The target is an ABM domain-containing protein from Xenorhabdus, and the sequence used here may represent a single domain of it.

Target sequence: MYQSGYFVTAEIKARDNVNLNIVVKALKSLQEKTLLEPGCEIFSIQQSNENPAIFVMWEKFIDRDALKKHYEYEHTKYYFSLNFTDVVQIFTADTI

The starting binder is a helical minibinder of 83 residues: SELERLIEDAAEALRAAVKNGSEEAKEYTEKVIEAMRDFFRSVDAKSSTFKELVEKMKKAMPGLDRDLFDIIALYLAFLHLLQ

Structure prediction before any mutation:
Amino acid sequence: MYQSGYFVTAEIKARDNVNLNIVVKALKSLQEKTLLEPGCEIFSIQQSNENPAIFVMWEKFIDRDALKKHYEYEHTKYYFSLNFTDVVQIFTADTI
Amino acid sequence: SELERLIEDAAEALRAAVKNGSEEAKEYTEKVIEAMRDFFRSVDAKSSTFKELVEKMKKAMPGLDRDLFDIIALYLAFLHLLQ
Repeated sequence: MYQSGYFVTAEIKARDNVNLNIVVKALKSLQEKTLLEPGCEIFSIQQSNENPAIFVMWEKFIDRDALKKHYEYEHTKYYFSLNFTDVVQIFTADTI
Repeated sequence: SELERLIEDAAEALRAAVKNGSEEAKEYTEKVIEAMRDFFRSVDAKSSTFKELVEKMKKAMPGLDRDLFDIIALYLAFLHLLQ
């Protein structure tokens, strides 16, 4: 039986009424703080060249518990409270 | 439970979003929280894609305010990822 993956891939989109420079600054802060979590191995955010309001996130946590703890950290809750971005798609994945 | 904690966190986020709003907005938000709680308890987040879960949410809670909808969708994403 294979355990669900601790890799996460997400596409998020900045809301129309938010300045993109402010969104990027907030996402950089989220990235920096998330990389300090003991259970985070990868937390990388890229901005789309085609539509600068779209960002892709590539994440890896050591296990499912670490991913759960990531959502419980104050820096994660703070970013979500800003309401700067919507989730376009998101899924867990495993290495092939 | 993880589900009940997730629901409580979502409710807190929804209340925070309307804390400076009218009493009518706060009362409406409490009704939304009740509906969200029922939806999260009943939905099969494991066997659906996130987009399918969002469509189920729209049917279960039609006509939500955009800001409240987006907050609930965020917590639905957490539910999906943790299953």

The site spans helices and strands of the target. Its hydrophobic surface includes L67, Y71 and F80 on the helices and V8, V87, I90 and F91 on the strands. Charged and polar partners include the helical residues R64, K68 and E72, the strand residue D86, and the loop residues R15 and N83. The binder meets this site mainly through helix 4, with support from helices 1 and 3.

All complexes here are modeled, and all binding outcomes are predicted from them rather than measured.

## Mutant 1: K56L/D70S

K56L/D70S underperforms the starting design by a wide margin in silico, and no reliable binding mode emerges. Binder D70 originally forms a salt bridge with target R15, close to the like charge of target D86, while binder K56 has no consistent partner. Either the loss of that bridge or an indirect effect on helix 3 could be responsible. The start remains the running best.

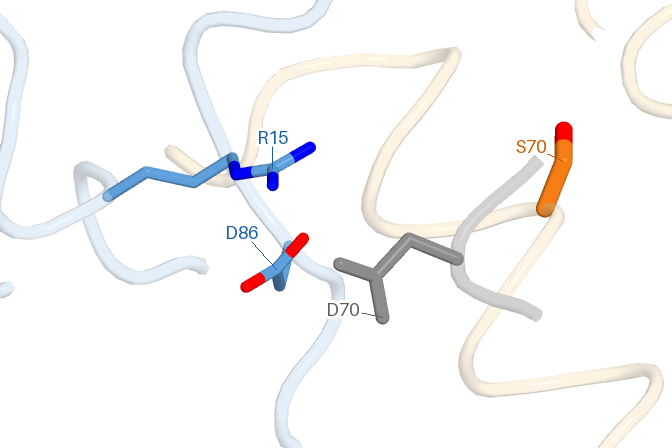
D70S is overlaid on the earlier pose near target R15 and D86, with the old side chain gray, the new one orange and target residues blue. Here and below, any dashes link polar atoms that lie close in one sampled model; the discussion ignores those that don't recur across predictions.

## Mutant 2: D9L/L82K

In silico, D9L/L82K also greatly underperforms the start and cannot be placed with confidence. Binder L82 rests against target R64, L67 and K68, whereas binder D9 makes no lasting contact. Lysine at 82 would bring a positive charge beside two basic residues, a plausible penalty, though it is not tested alone.

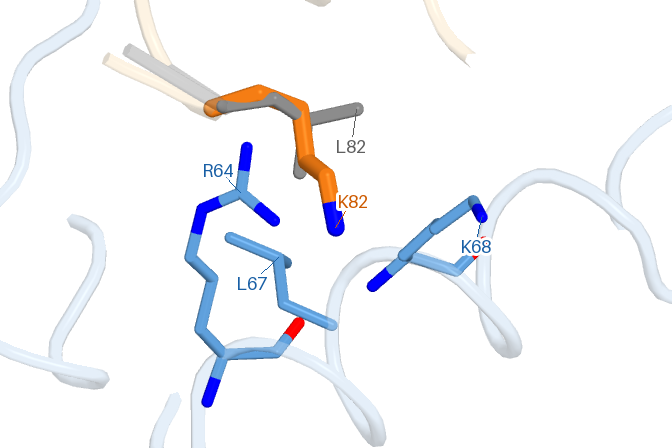
L82K is superimposed on the earlier pose beside target R64, L67 and K68.

## Mutant 3: L81W/L82W

The double change L81W/L82W heavily underperforms the start in silico, leaving the pose uncertain. Binder L81 normally nestles among target V8, Y71, I90 and F91, and its neighbor L82 meets the target helix. Tryptophan is still hydrophobic, so the likelier difficulty is fitting two large rings into spaces occupied by leucines.

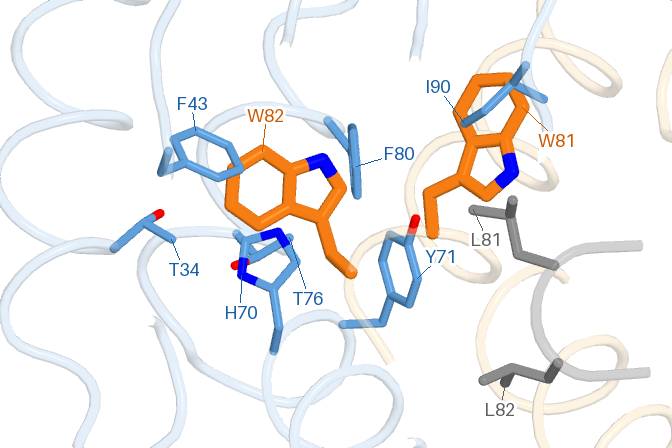
L81W/L82W is laid over the earlier pose, with target residues including Y71, F80 and I90.

## Mutant 4: L74Q/F78I

L74Q/F78I far outperforms the start in silico. Binder Q74 preserves the leucine's packing against target F80 and adds a hydrogen bond to that residue's backbone. Binder I78 touches target Y71 and F80, as the phenylalanine does, and binder Y75 now reaches F80 too. The added hydrogen bond and the smaller side chain at 78 may both help. Both changes are carried forward in the new running best.

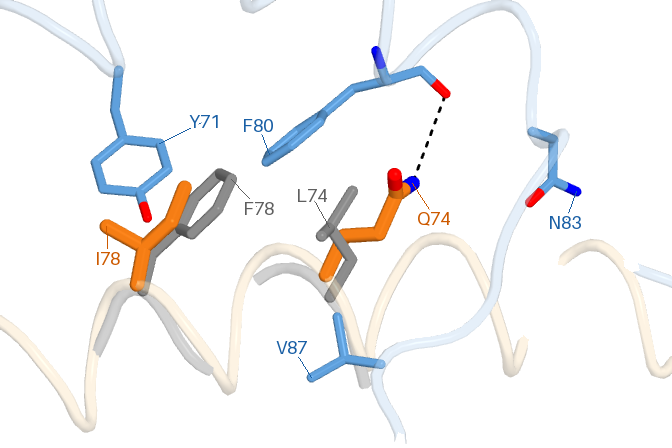
L74Q and F78I are shown with target Y71, F80, N83 and V87.

## Mutant 5: D9L/F50V

With D9L/F50V, the binder underperforms the running best in silico. Its F50 lies against target V87 and I90, which valine only grazes, and position 9 is peripheral with either side chain. Some contacts appear elsewhere, but binder L81 loses a backbone hydrogen bond to target Y6. Valine is probably too short to cover the strand surface.

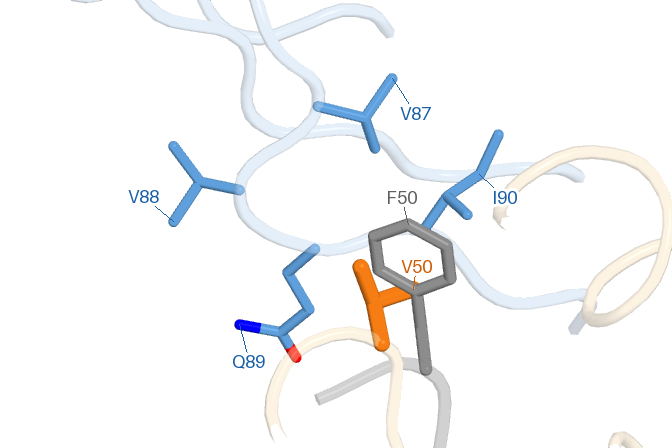
F50V is shown beside target V87, V88, Q89 and I90.

## Mutant 6: E2W/A77Y

E2W/A77Y underperforms severely in silico and yields no dependable complex. The first change removes the acid that pairs binder E2 with target R64. The second puts a large ring where binder A77 just brushes target I90. Lost attraction, crowding or both could account for the result.

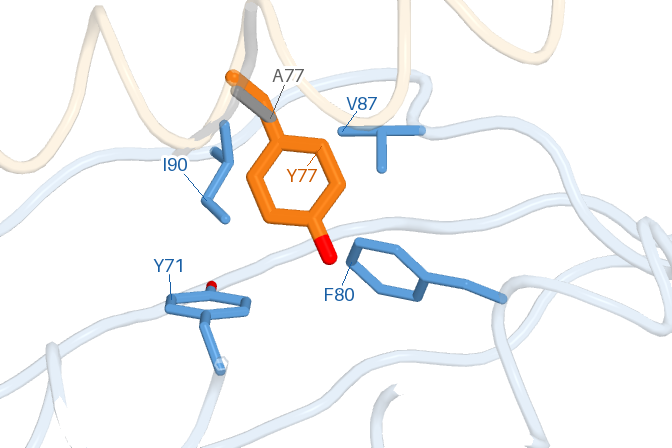
A77Y appears with target Y71, F80, V87 and I90.

## Mutant 7: Q74T/I78R

Against the running best, Q74T/I78R underperforms by a large margin in silico. Binder T74 still touches target F80 but lacks the glutamine's hydrogen bond, and binder R78 keeps target Y71 while losing F80. Binder Y75 and L81 also lose contact with target F80 and Y71, respectively. A short polar residue and a charged one seem to cover this aromatic patch poorly.

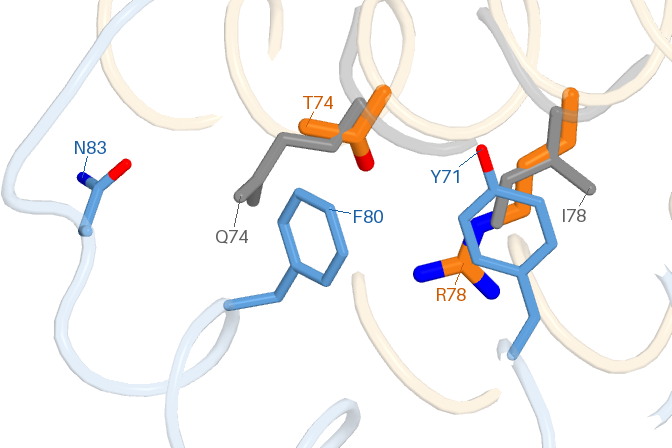
Q74T and I78R are drawn with target Y71, F80 and N83.

## Mutant 8: F50L/Y75H

F50L/Y75H greatly underperforms in silico, with no convincing placement on the target. In the running best, binder F50 covers target V87 and I90, and binder Y75 leans on target F80. Both replacements offer less hydrophobic surface, which may weaken two patches at once.

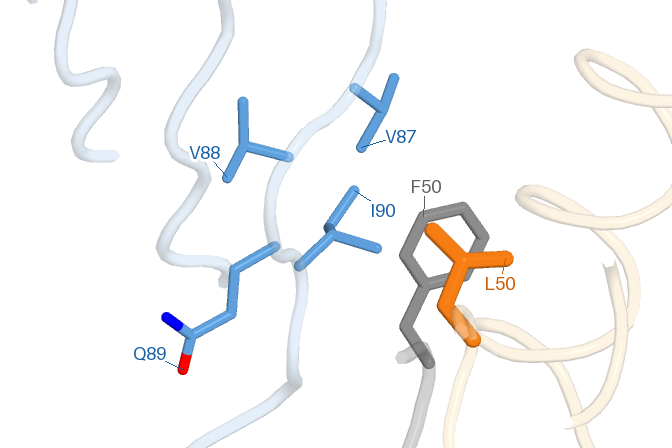
F50L is shown next to target V87, V88, Q89 and I90.

## Mutant 9: D70S/Q74F

The pair D70S/Q74F sharply underperforms the running best in silico. Binder S70 gives up the salt bridge to target R15 and makes only glancing contacts. Binder F74 lies against target Y71 and F80 but cannot make the glutamine's hydrogen bond. Binder Y75 and I78 both lose target F80, perhaps displaced by the new ring, and the bridge from binder R5 to target E72 disappears.

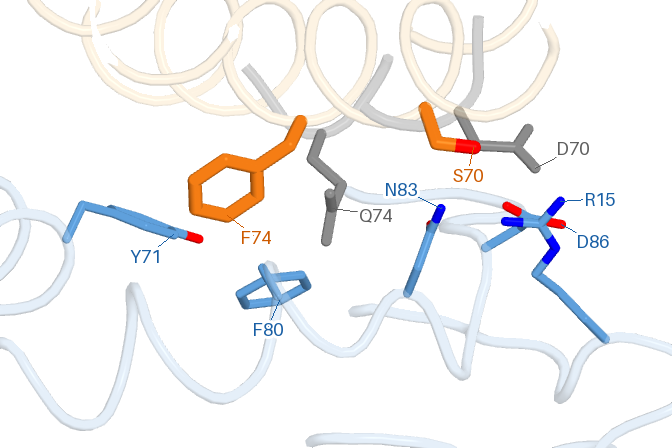
D70S and Q74F are shown among target R15, Y71, F80, N83 and D86.

## Mutant 10: E2W/Q74F

E2W/Q74F likewise underperforms by a wide margin in silico. Binder W2 stays against target K68 but forfeits the salt bridge to target R64. As in mutant 9, binder F74 meets target Y71 and F80, while binder R5, Y75 and I78 lose the same contacts. The extra aromatic packing apparently cannot offset these losses.

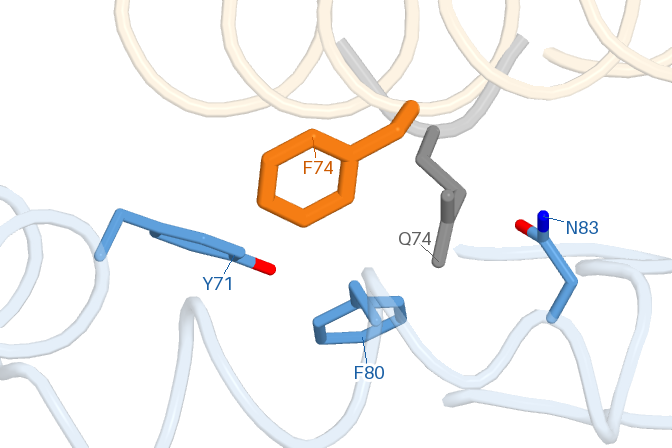
Q74F is drawn beside target Y71, F80 and N83.

## Mutant 11: R5E/R66D/D70S/Q74F

R5E/R66D/D70S/Q74F outperforms the running best in silico, and all four changes are carried forward. Binder E5 turns a repulsion with target K68 into a salt bridge, although its former partner, target E72, now carries a like charge. R66D gives up a bridge to target D86 but removes a positive charge near target R15. Binder S70 hydrogen-bonds to target D86 instead of bridging to R15, and binder F74 again takes up target Y71 and F80.

Only R5E/R66D separates this design from mutant 9, so the two charge reversals together account for the recovery. They probably suit the target's basic K68 and R15, but their individual shares are unknown.

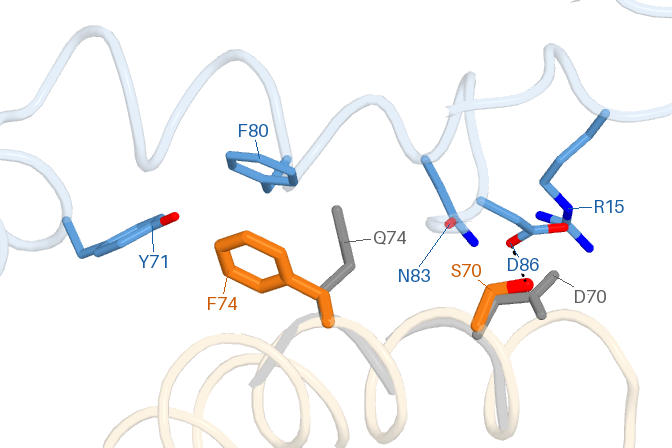
D70S and Q74F appear with target R15, Y71, F80, N83 and D86.

## Mutant 12: K51R/I78L

In silico, K51R/I78L underperforms the new running best. Binder R51 keeps target V88, lets go of Q89 and gains a salt bridge to E11, while binder L78 meets target Y71 just as isoleucine does. The bridge to target R15 passes from binder D67 to D66, and binder S70 switches from target D86 to N83. These exchanges do not clearly explain the decline.

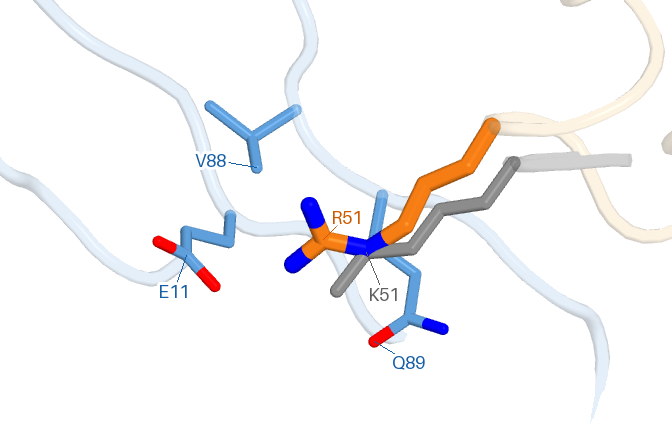
K51R is shown with target E11, V88 and Q89.

## Mutant 13: F74Q/L81V

F74Q/L81V outperforms mutant 11 in silico and becomes the running best. Binder Q74 leaves target Y71, stays against F80 and hydrogen-bonds to N83. Binder V81 retains the backbone hydrogen bond to target Y6 and the packing against L67, Y71 and I90, exchanging V8 and F91 for T92. Binder S70, A77 and I78 gain packing against target R15, V87 and F80, respectively. Together, the two less bulky side chains may let helix 4 settle more closely.

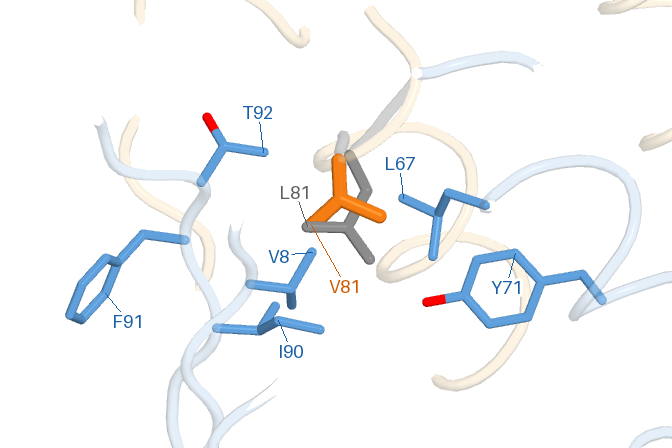
L81V is drawn among target V8, L67, Y71, I90, F91 and T92.

## Mutant 14: S70H/L82E

With S70H/L82E, the design heavily underperforms in silico. Binder H70 keeps the hydrogen bond to target D86 but loses the one to R15. Binder E82 retains its backbone hydrogen bond to target R64 and its contact with K68, yet no longer packs against R64 or L67. This suggests that position 82 needs hydrophobic bulk despite its basic surroundings, although the histidine may share the cost.

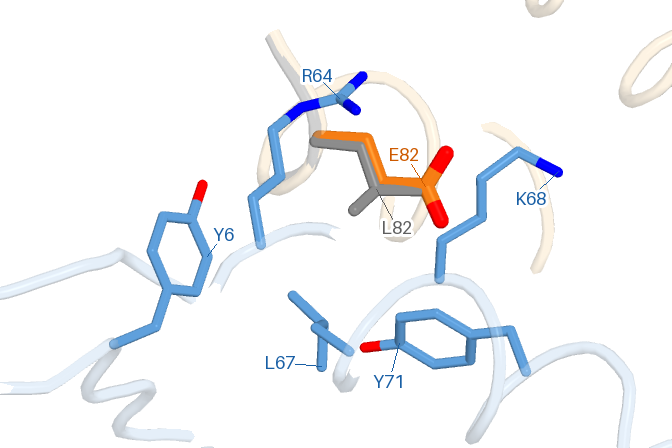
L82E is shown near target Y6, R64, L67, K68 and Y71.

## Mutant 15: E5H/F50L/I78T/V81R

E5H/F50L/I78T/V81R underperforms the running best severely in silico, and its pose is unresolved. The changes remove the acid that pairs with target K68 and alter three hydrophobic contacts. Arginine at binder position 81 looks especially costly, since it would put a charge among target L67, Y71 and I90, but no single cause can be assigned.

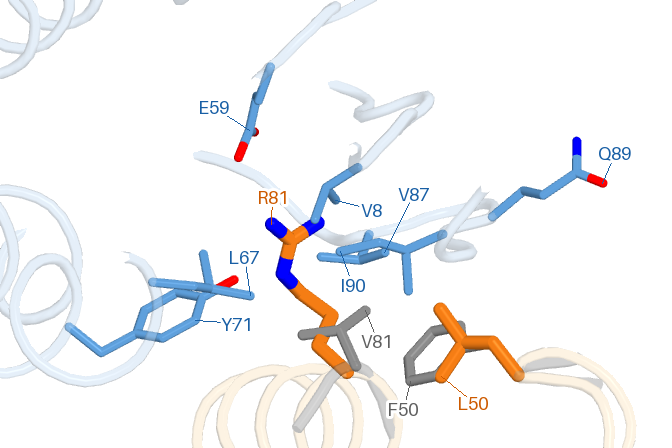
V81R and F50L are overlaid on the earlier pose with target V8, E59, L67, Y71, V87, Q89 and I90.

## Mutant 16: D67K/Q74F/H80Y/V81L

The combination D67K/Q74F/H80Y/V81L greatly underperforms in silico. Binder K67 loses the salt bridge to target R15, although binder D66 takes it over. Binder F74 and Y80 lose hydrogen bonds to target N83 and the I90 backbone, respectively, and binder E5 parts from target K68. Binder L81 regains target V8 at the expense of T92. The lost polar contacts plausibly outweigh any added packing.

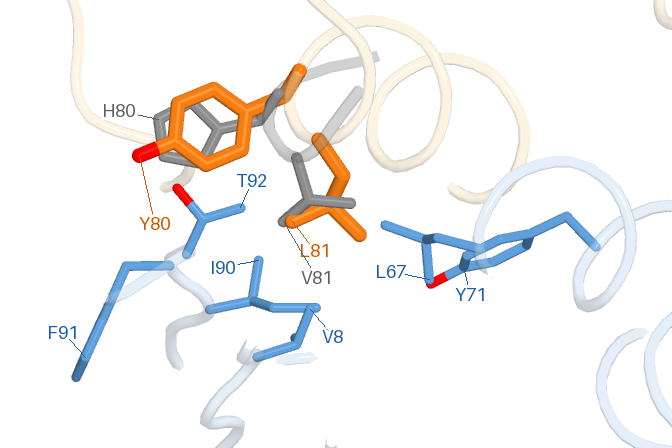
V81L and H80Y are shown with target V8, L67, Y71, I90, F91 and T92.

## The overall best

Mutant 13 ranks highest and far outperforms the start in silico, with a confidently predicted interface. It differs from the start by R5E/R66D/D70S/L74Q/F78I/L81V.

Its sequence is: SELEELIEDAAEALRAAVKNGSEEAKEYTEKVIEAMRDFFRSVDAKSSTFKELVEKMKKAMPGLDDDLFSIIAQYLAILHVLQ

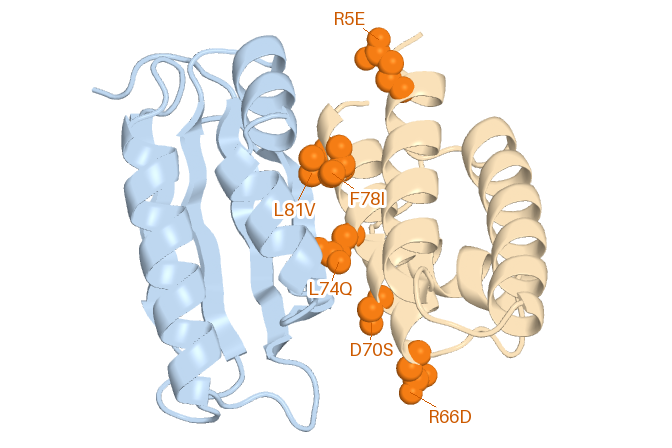
The whole final complex shows the target in pale blue and the binder in pale orange, with side chains that differ from the start as orange spheres.

## What the target favors

Because the changes come in groups, preferences at single positions are inferences. The predictions favor a hydrophobic face of carefully matched size: binder F50 over target V87 and I90, binder I78 against target Y71 and F80, a compact valine at 81, and leucine at 82 against the helix bearing target L67.

Around that face, they favor hydrogen bonds from binder S70 to target R15 and D86, from binder Q74 to target N83 or the F80 backbone, and from binder H80 to the target I90 backbone. Acids at binder positions 2, 5 and 67 complement target R64, K68 and R15, respectively, and serine at 70 is favored only in designs that also carry R5E/R66D.

The predictions disfavor designs that shrink binder F50, put a charge at 78, 81 or 82, add large rings at 77, 81 or 82, or remove the acids at 2, 5 and 67.